# Nanobody variants against a bacterial DUF2442 domain-containing protein

The target was a bacterial DUF2442 domain-containing protein.

Target sequence: MPGTITLEAEVTNISKHCFWLLLGNEELAVSFNDFPWFKNATVEQLTDIQWPSADHLYWPKLDIDLSVQSIRNPAAFPLVSKT

Starting nanobody, numbered sequentially along its chain: EVQLLESGGGEVQPGGSLRLSCAASGFTSSLARMHWYRQAPGKQREWVSTITKRGVLFYAESVKGRFTISRDNAKNTLYLQMSSLRAEDTAVYYCARDINPYDPELVWGQGTLVTVKP

The two are predicted to dock like this:
């Protein structure tokens, strides 16, 4: 069954603008502008990442859930305006 | 409908303190990530602080040690305790909440003005 194999997620690089995730064979940038709470995380917190399902990432030491799709295309998730 | 309503803004002297409140309605619980942002005149909206559903706290470096985010789940209310206020803290402060646990898309309040007089 596809999806029964646990793939490792790994933080591969950190810069002042973003950090990089390797998800299987795909590398994705996570911008600190889009996800500002990561910017002040320690390396231990940031690199401790779980990939419990194909579209779900979880950082247990930060208590942060994110979808993989939101990282690939942050602009595709519409802003909710107060009006 | 989901709504966030900030209060507690006002004028304060440098070194002073204020506590901002954000009443949340239209949610079943306070179990989402919630945030404070601020926007000074002529500047982009800036992240200030986040509390996660399990209570993990994050702060922008510019406010760490001076501001404290907290939440009262019984009252569905988010707080920002601000101390040692400086002129650069002058801004409209916004409460925000994630729409769902996976996405960073936010519901915003209307804002409350904090002015730190020179």
């Amino acid at each position: 069954m596809p999806g029964t194999i646990t793939l490792e997620a790994e933080v591969t690089n950190i810069s002042k603008h973003c950090f990089w995730l390797l998800l299987g064979n795909e590398e994705l940038a996570v911008s600190f502008n889009d996800f500002p709470w990561f910017k002040n995380a320690t390396v231990e917190q940031l690199t401790d990442i779980q990939w419990p399902s194909a579209d779900h990432l979880y950082w247990p030491k930060l208590d942060i859930d994110l979808s993989v799709q939101s990282i690939r295309n942050p602009a595709a998730f519409p802003l909710v305006s107060k009006t | 409908e989901v709504q966030l309503l900030e209060s507690g803004g006002g004028e304060v002297q440098p070194g002073g303190s204020l506590r901002l409140s954000c009443a949340a309605s239209g949610f079943t619980s306070s179990l989402a990530r919630m945030h404070w942002y601020r926007q000074a005149p002529g500047k982009q909206r800036e992240w200030v602080s986040t509390i996660t559903k399990r209570g993990v706290l994050f702060y922008a470096e510019s406010v760490k040690g001076r501001f404290t985010i907290s939440r009262d789940n019984a009252k569905n209310t988010l707080y920002l305790q601000m101390s040692s206020l400086r002129a650069e803290d002058t801004a409209v402060y916004y409460c925000a909440r994630d729409i769902n646990p996976y996405d960073p898309e936010l519901v915003w309040g209307q804002g409350t003005l904090v002015t730190v007089k020179p």

All structures and binding effects here were computed, and none was tested by experiment.

## Phe58 to Trp, Glu105 to Phe

Relative to the starting nanobody, the candidate with tryptophan in place of Phe58 and phenylalanine in place of Glu105 was predicted to bind far worse. In CDR2, Phe58 had rested against target Trp37, Leu62 and Ile64, while Glu105 in CDR3 had touched target Val80. The candidate had no reliable pose, so crowding of that hydrophobic patch by the larger ring was only a possibility.

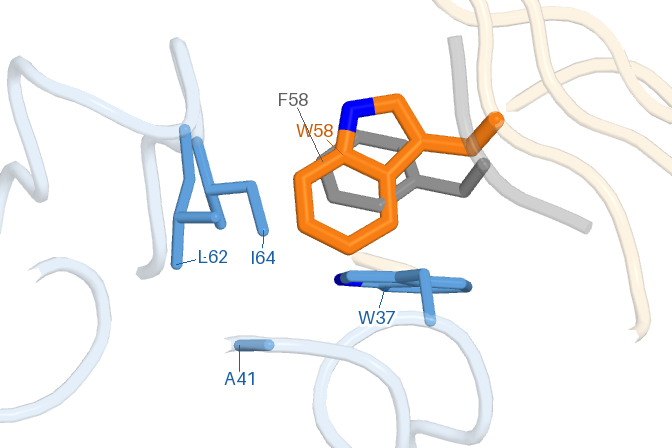
Tryptophan in place of Phe58 near target Trp37, Leu62 and Ile64, with the old side chain gray, the new one orange and target residues blue. The close-ups each come from a single predicted structure, whose polar contacts are dashed; the text follows the consensus of the predictions, so the two can differ.

## Phe58 to Arg, Tyr102 to Trp

With arginine in place of Phe58 and tryptophan in place of Tyr102, predicted affinity diminished greatly. Tyr102 in CDR3 had lain against target His56 and Asp65, its backbone bonded to that of target Ser67. No dependable complex emerged, though a charge would plausibly suit the hydrophobic surroundings of position 58 poorly.

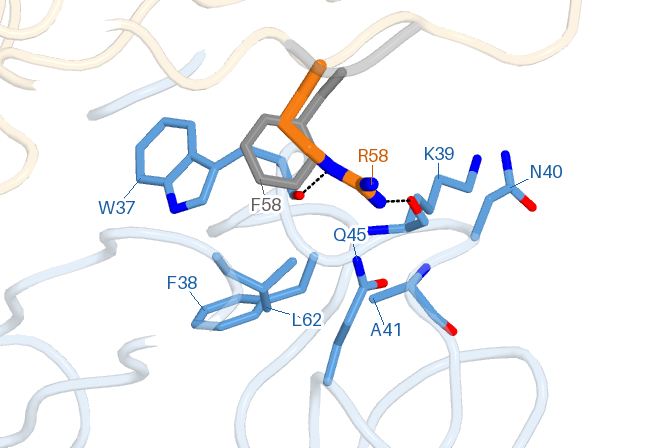
Arginine in place of Phe58 near target Trp37, Asn40 and Leu62.

## Phe58 to Ile, Pro104 to Thr

Here isoleucine in place of Phe58 and threonine in place of Pro104 lowered modeled binding. Pro104 in CDR3 had only grazed target Phe35, Trp37, Leu66 and Ser70. Isoleucine kept position 58 hydrophobic without a ring, but the uncertain pose left the cause open.

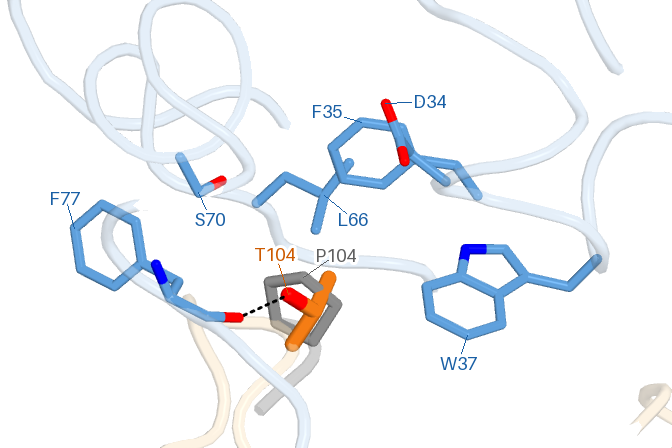
Threonine in place of Pro104 near target Phe35, Trp37, Leu66 and Ser70.

## Pro104 to Ala, Glu105 to Trp

The predicted effect of alanine in place of Pro104 and tryptophan in place of Glu105 was favorable. Ala104 settled against target Phe35, and position 105 traded target Val80 for target Ala75 and Pro78. Removing proline may have freed the loop while the indole added nonpolar surface. This candidate became the running best.

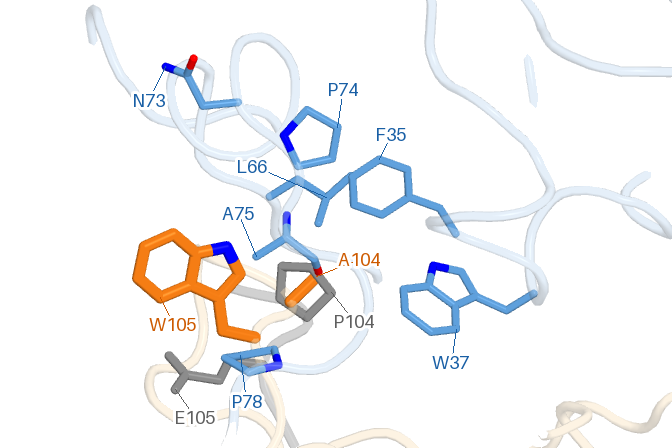
Alanine in place of Pro104 and tryptophan in place of Glu105 near target Phe35, Ala75 and Pro78.

## His35 to Val, Tyr102 to Asn

Relative to the running best, valine in place of His35 and asparagine in place of Tyr102 gave far weaker predicted binding. His35 in CDR1 had met target Trp37, and Tyr102 had covered target His56, Asp65 and Ser67. Losing both rings probably cost packing, but no trustworthy pose showed this.

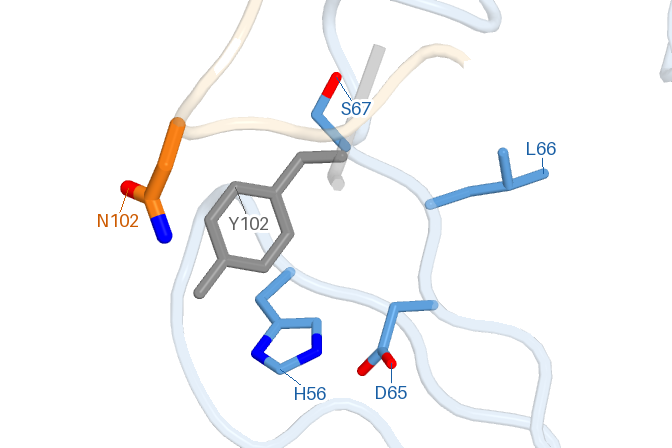
Asparagine in place of Tyr102, overlaid on the earlier pose near target His56, Asp65 and Ser67.

## Arg33 to Lys, Arg54 to Gly

With lysine in place of Arg33 and glycine in place of Arg54, predicted affinity improved. Lys33 in CDR1 kept the hydrogen bond to the backbone of target Asp65 and added packing against target Trp37 and Ile64. Gly54 in CDR2 gave up a salt bridge to target Asp63 and a hydrogen bond to target Tyr58, but kept its backbone bond to that aspartate.

Elsewhere, the backbones of binder Leu4 and Leu106 gained bonds to target Ser81 and Leu79, respectively, and Trp105 reached target Ser70. The gains apparently outweighed the losses, and both changes were carried forward.

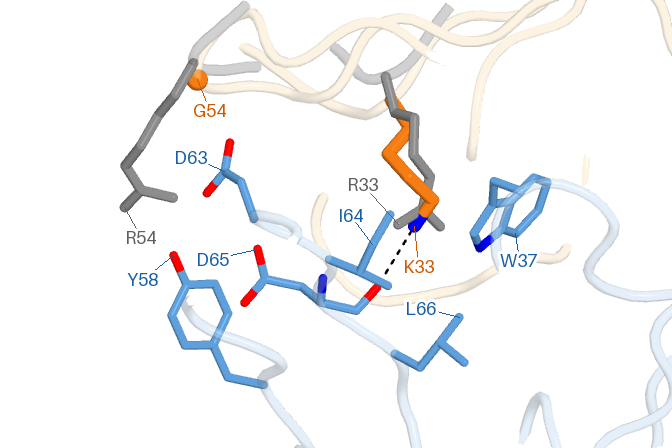
Lysine in place of Arg33 and glycine in place of Arg54 near target Trp37, Asp63, Ile64 and Asp65.

## Phe58 to Ile, Trp105 to Tyr

Here isoleucine in place of Phe58 and tyrosine in place of Trp105 sharply lowered modeled binding. Ile58 reached target Trp37 but missed target Leu62 and Ile64. Trp105 had lain against target Gln69 and Ser70 and bonded to the backbone of target Asn73, whereas tyrosine met target Phe77. Both replacements may have been too small for their sites.

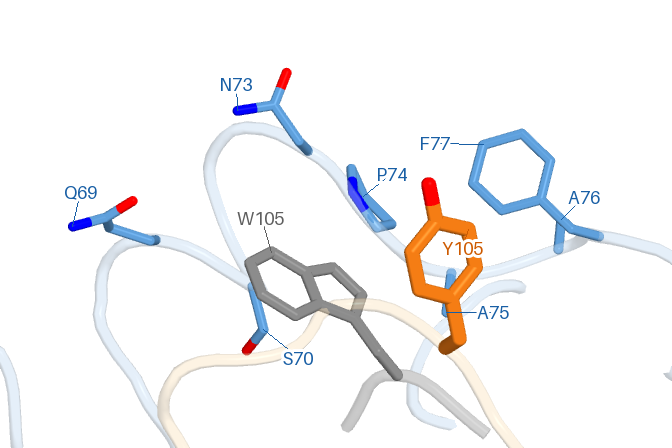
Tyrosine in place of Trp105 near target Gln69, Ser70, Asn73 and Phe77.

## Phe58 to Tyr, Asp103 to Lys

The computed effect of tyrosine in place of Phe58 and lysine in place of Asp103 was detrimental. Tyr58 gained a hydrogen bond to the backbone of target Leu62 but lost target Ile64. In CDR3, Lys103 lacked the aspartate's bond to target Ser67, and its neighbors lost packing, which the new bond seemingly could not offset.

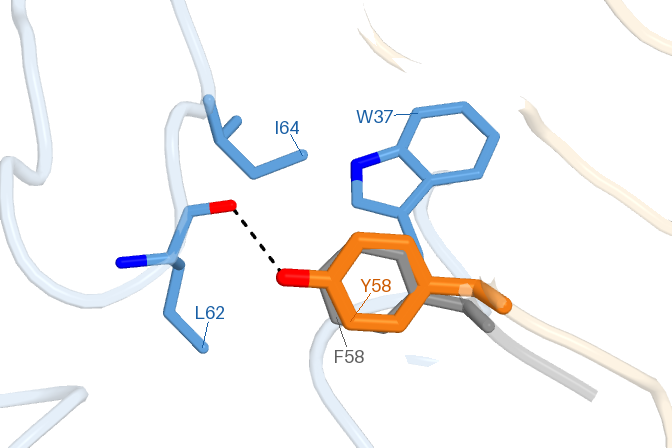
Tyrosine in place of Phe58 near target Trp37, Leu62 and Ile64.

## Tyr102 to Leu, Trp105 to Met

Relative to the running best, the candidate with leucine in place of Tyr102 and methionine in place of Trp105 was expected to bind worse. Leu102 kept the backbone bond to target Ser67, but its packing moved from target Asp65 and Ser67 to target His56. The flexible Met105 found no lasting contact, and bonds to target Leu79 and Ser81 disappeared.

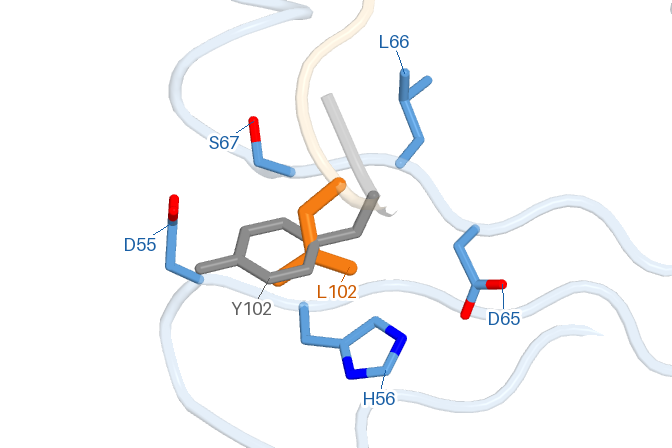
Leucine in place of Tyr102 near target His56, Asp65 and Ser67.

## Ala104 to Pro, Trp105 to Glu

With proline in place of Ala104 and glutamate in place of Trp105, predicted affinity diminished. Pro104 contacted target Leu66, Ser70 and Phe77, but Glu105 only brushed target Phe77 and Pro78, and Asp103 lost its bond to target Ser67. Restoring these starting residues suggested that the alanine and tryptophan pair still helped alongside Lys33 and Gly54.

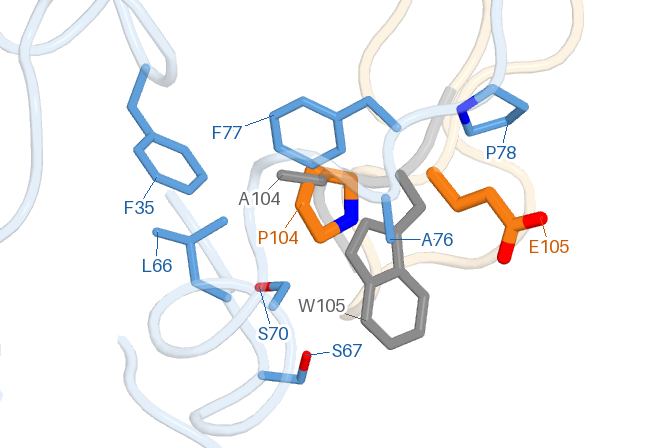
Proline in place of Ala104 and glutamate in place of Trp105 near target Leu66, Ser70 and Phe77.

## Thr52 to Asp, Val107 to Leu

Here aspartate in place of Thr52 and leucine in place of Val107 greatly lowered predicted binding. Thr52 in CDR2 had hydrogen-bonded to target Asp63, and Val107 in CDR3 had touched target Leu79 and Ser81. Repulsion between the aspartates was plausible, although the complex could not be modeled reliably.

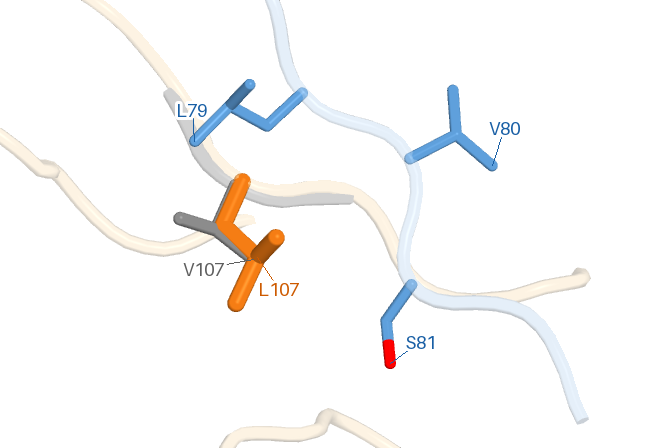
Leucine in place of Val107, overlaid on the earlier pose near target Leu79, Val80 and Ser81.

## Lys33 to Ile, Gly54 to Lys

The modeled effect of isoleucine in place of Lys33 and lysine in place of Gly54 was unfavorable. Ile33, with no side-chain donor, lost the bond to target Asp65 along with its close packing. Lys54 added contact with target Asp63, but the binder shifted and Tyr102 lost its backbone bond to target Ser67.

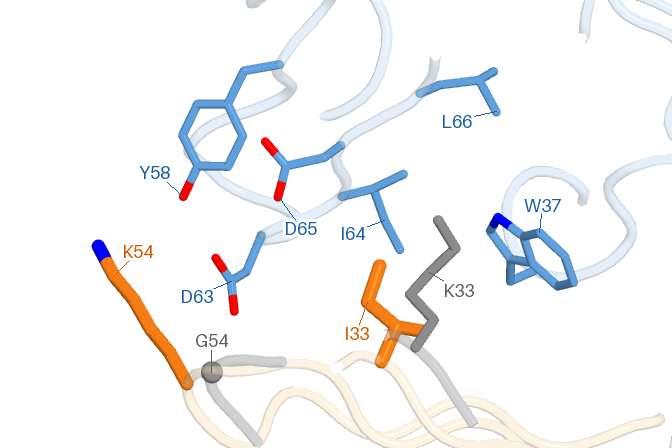
Isoleucine in place of Lys33 and lysine in place of Gly54 near target Trp37, Asp63 and Asp65.

## Gly54 to Leu, Phe58 to Met

Relative to the running best, leucine in place of Gly54 and methionine in place of Phe58 gave much weaker predicted binding. Leu54 added packing against target Asp63, and Met58 kept the phenylalanine's partners. These local contacts did not explain the drop, though bonds to target Leu79 and Ser81 were lost elsewhere.

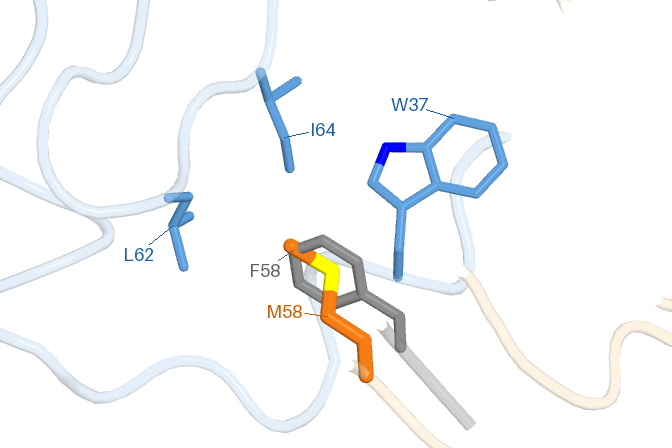
Methionine in place of Phe58 near target Trp37, Leu62 and Ile64.

## His35 to Ile, Val56 to Trp

With isoleucine in place of His35 and tryptophan in place of Val56, computed affinity fell steeply. His35 had adjoined target Trp37, and Val56 in CDR2 had touched target Asp63. Without a credible pose, either the lost ring or the added bulk could have been responsible.

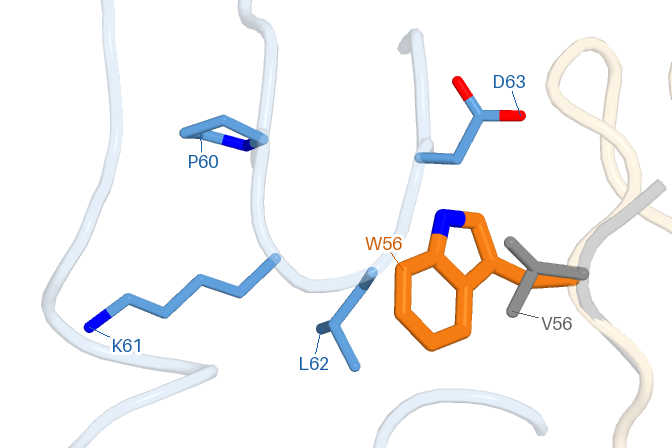
Tryptophan in place of Val56, overlaid on the earlier pose near target Lys61, Leu62 and Asp63.

## Phe58 to His, Leu106 to Phe

Here histidine in place of Phe58 and phenylalanine in place of Leu106 sharply lowered expected binding. The more polar His58 made no stable contact with the hydrophobic patch. In CDR3, Phe106 lacked the backbone bond to target Leu79 and only skimmed target Val80 and Ser81. The binder also shifted, so the losses extended beyond the changed positions.

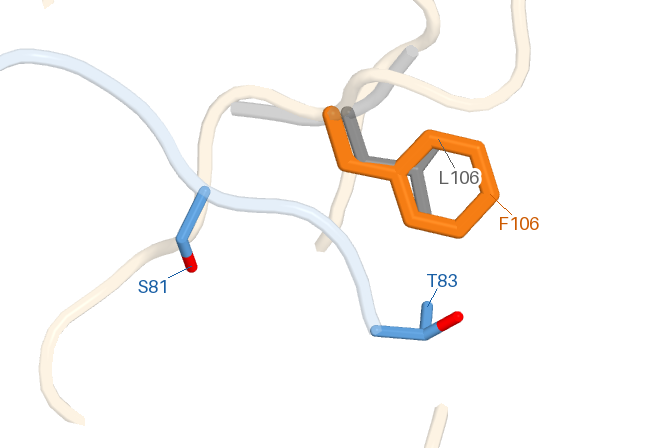
Phenylalanine in place of Leu106 near target Ser81 and Thr83, with the old binder overlaid on the new pose.

## Thr52 to His, Tyr102 to Trp

The predicted effect of histidine in place of Thr52 and tryptophan in place of Tyr102 was strongly detrimental. Both changes enlarged residues already close to the target, Thr52 at target Asp63 and Tyr102 at target Asp65 and Ser67. Crowding was possible, but the pose was too uncertain to tell.

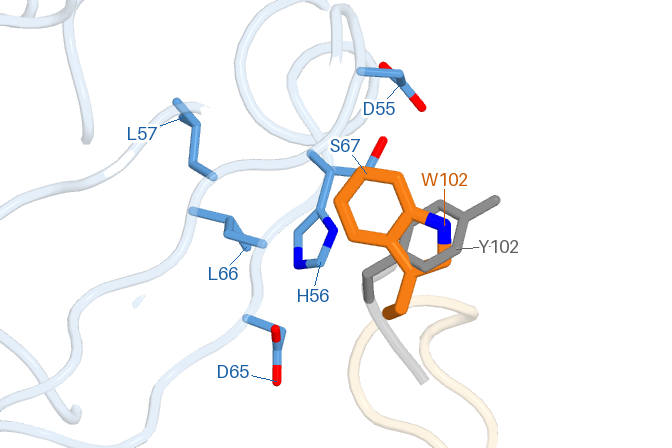
Tryptophan in place of Tyr102 near target His56, Asp65 and Ser67.

## Gly54 to Val, Tyr102 to Ser

Relative to the running best, the candidate with valine in place of Gly54 and serine in place of Tyr102 was predicted to bind far worse. Val54 added contact with target Asp63, while Ser102 lost the tyrosine's packing and backbone bond. Binder Lys33, Asp103 and Ala104 also lost contacts, hinting that the ring had supported its surroundings.

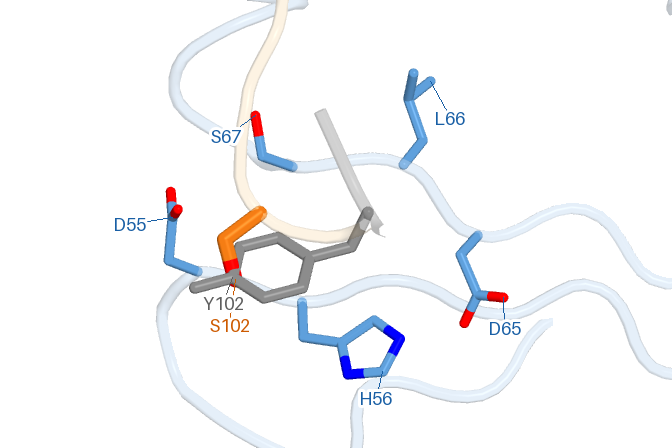
Serine in place of Tyr102 near target His56, Asp65 and Ser67.

## Asp103 to Thr, Trp105 to Glu

With threonine in place of Asp103 and glutamate in place of Trp105, modeled affinity declined. Thr103 did not keep the hydrogen bond to target Ser67, and Glu105 merely grazed target Phe77. Binder Tyr102 lost packing too, consistent with a looser fit of CDR3.

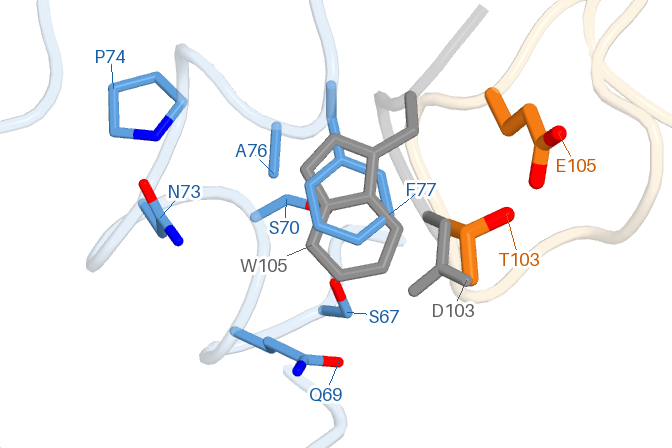
Threonine in place of Asp103 and glutamate in place of Trp105 near target Ser67, Ser70 and Phe77.

## Gly55 to Asn, Pro101 to Lys

Here asparagine in place of Gly55 and lysine in place of Pro101 raised predicted binding. Asn55 in CDR2, like the glycine, scarcely reached target Asp63. Lys101 in CDR3 came to rest against target Asp65, which proline had only brushed, and Trp105 gained contact with target Ala76. A positive charge may have suited this acidic surface, though neither change was tried alone. Both were kept.

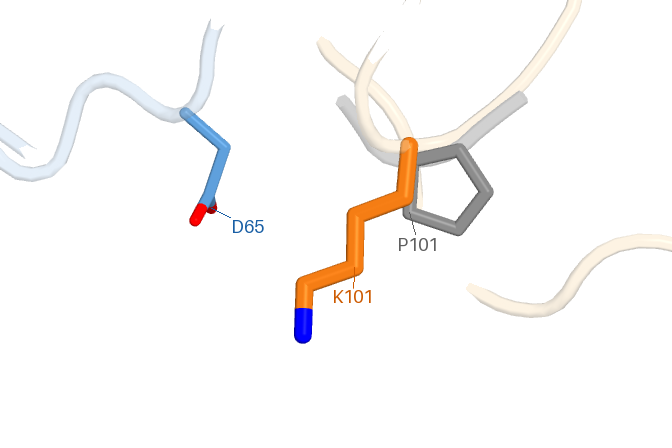
Lysine in place of Pro101 beside target Asp65.

## The resulting design

The last candidate was the overall best, with a confidently modeled interface and far better predicted binding than the start. It carried Lys33, Gly54, Asn55, Lys101, Ala104 and Trp105.

Final sequence: EVQLLESGGGEVQPGGSLRLSCAASGFTSSLAKMHWYRQAPGKQREWVSTITKGNVLFYAESVKGRFTISRDNAKNTLYLQMSSLRAEDTAVYYCARDINKYDAWLVWGQGTLVTVKP

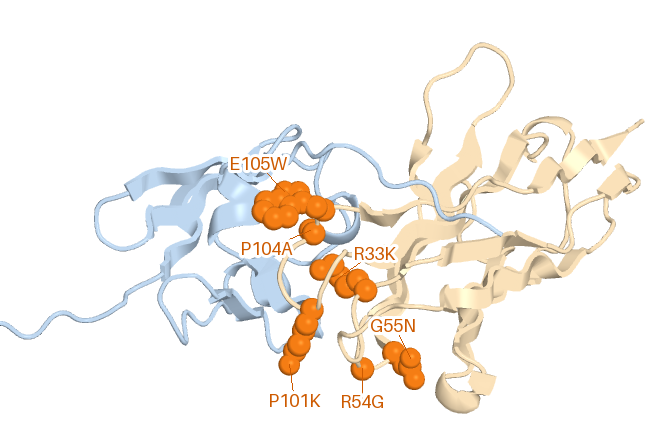
The final complex, with the target pale blue, the binder pale orange and side chains that differ from the start as orange spheres.

## What this target wants from a binder

Because changes came in pairs, preferences at single positions remained inferences. At the hydrophobic patch of target Trp37, Leu62 and Ile64, the predictions favored phenylalanine at binder position 58, supported by Lys33, His35 and framework Trp47. Every candidate that replaced Phe58 fared worse, even with another aromatic ring.

Around target Asp63 and Asp65, they favored lysines at binder positions 33, 53 and 101, a small neutral hydrogen-bonding residue at 52, and glycine at 54, whose backbone supplied the bond.

In CDR3, they favored Tyr102 and Asp103 bonded to target Ser67, a small Ala104 against target Phe35, and a broad Trp105 across target Gln69, Ser70, Pro74 and Ala76. Backbone bonds to target Leu79 and Ser81, made in the final model by framework Leu4 and Trp108, extended the interface.

The predictions argued against aliphatic replacements at binder positions 33 and 35, acid or bulk at 52, a large ring at 56, and giving up Phe58, Tyr102 or Trp105. An extra local contact often came with lower predicted binding when bonds elsewhere were lost.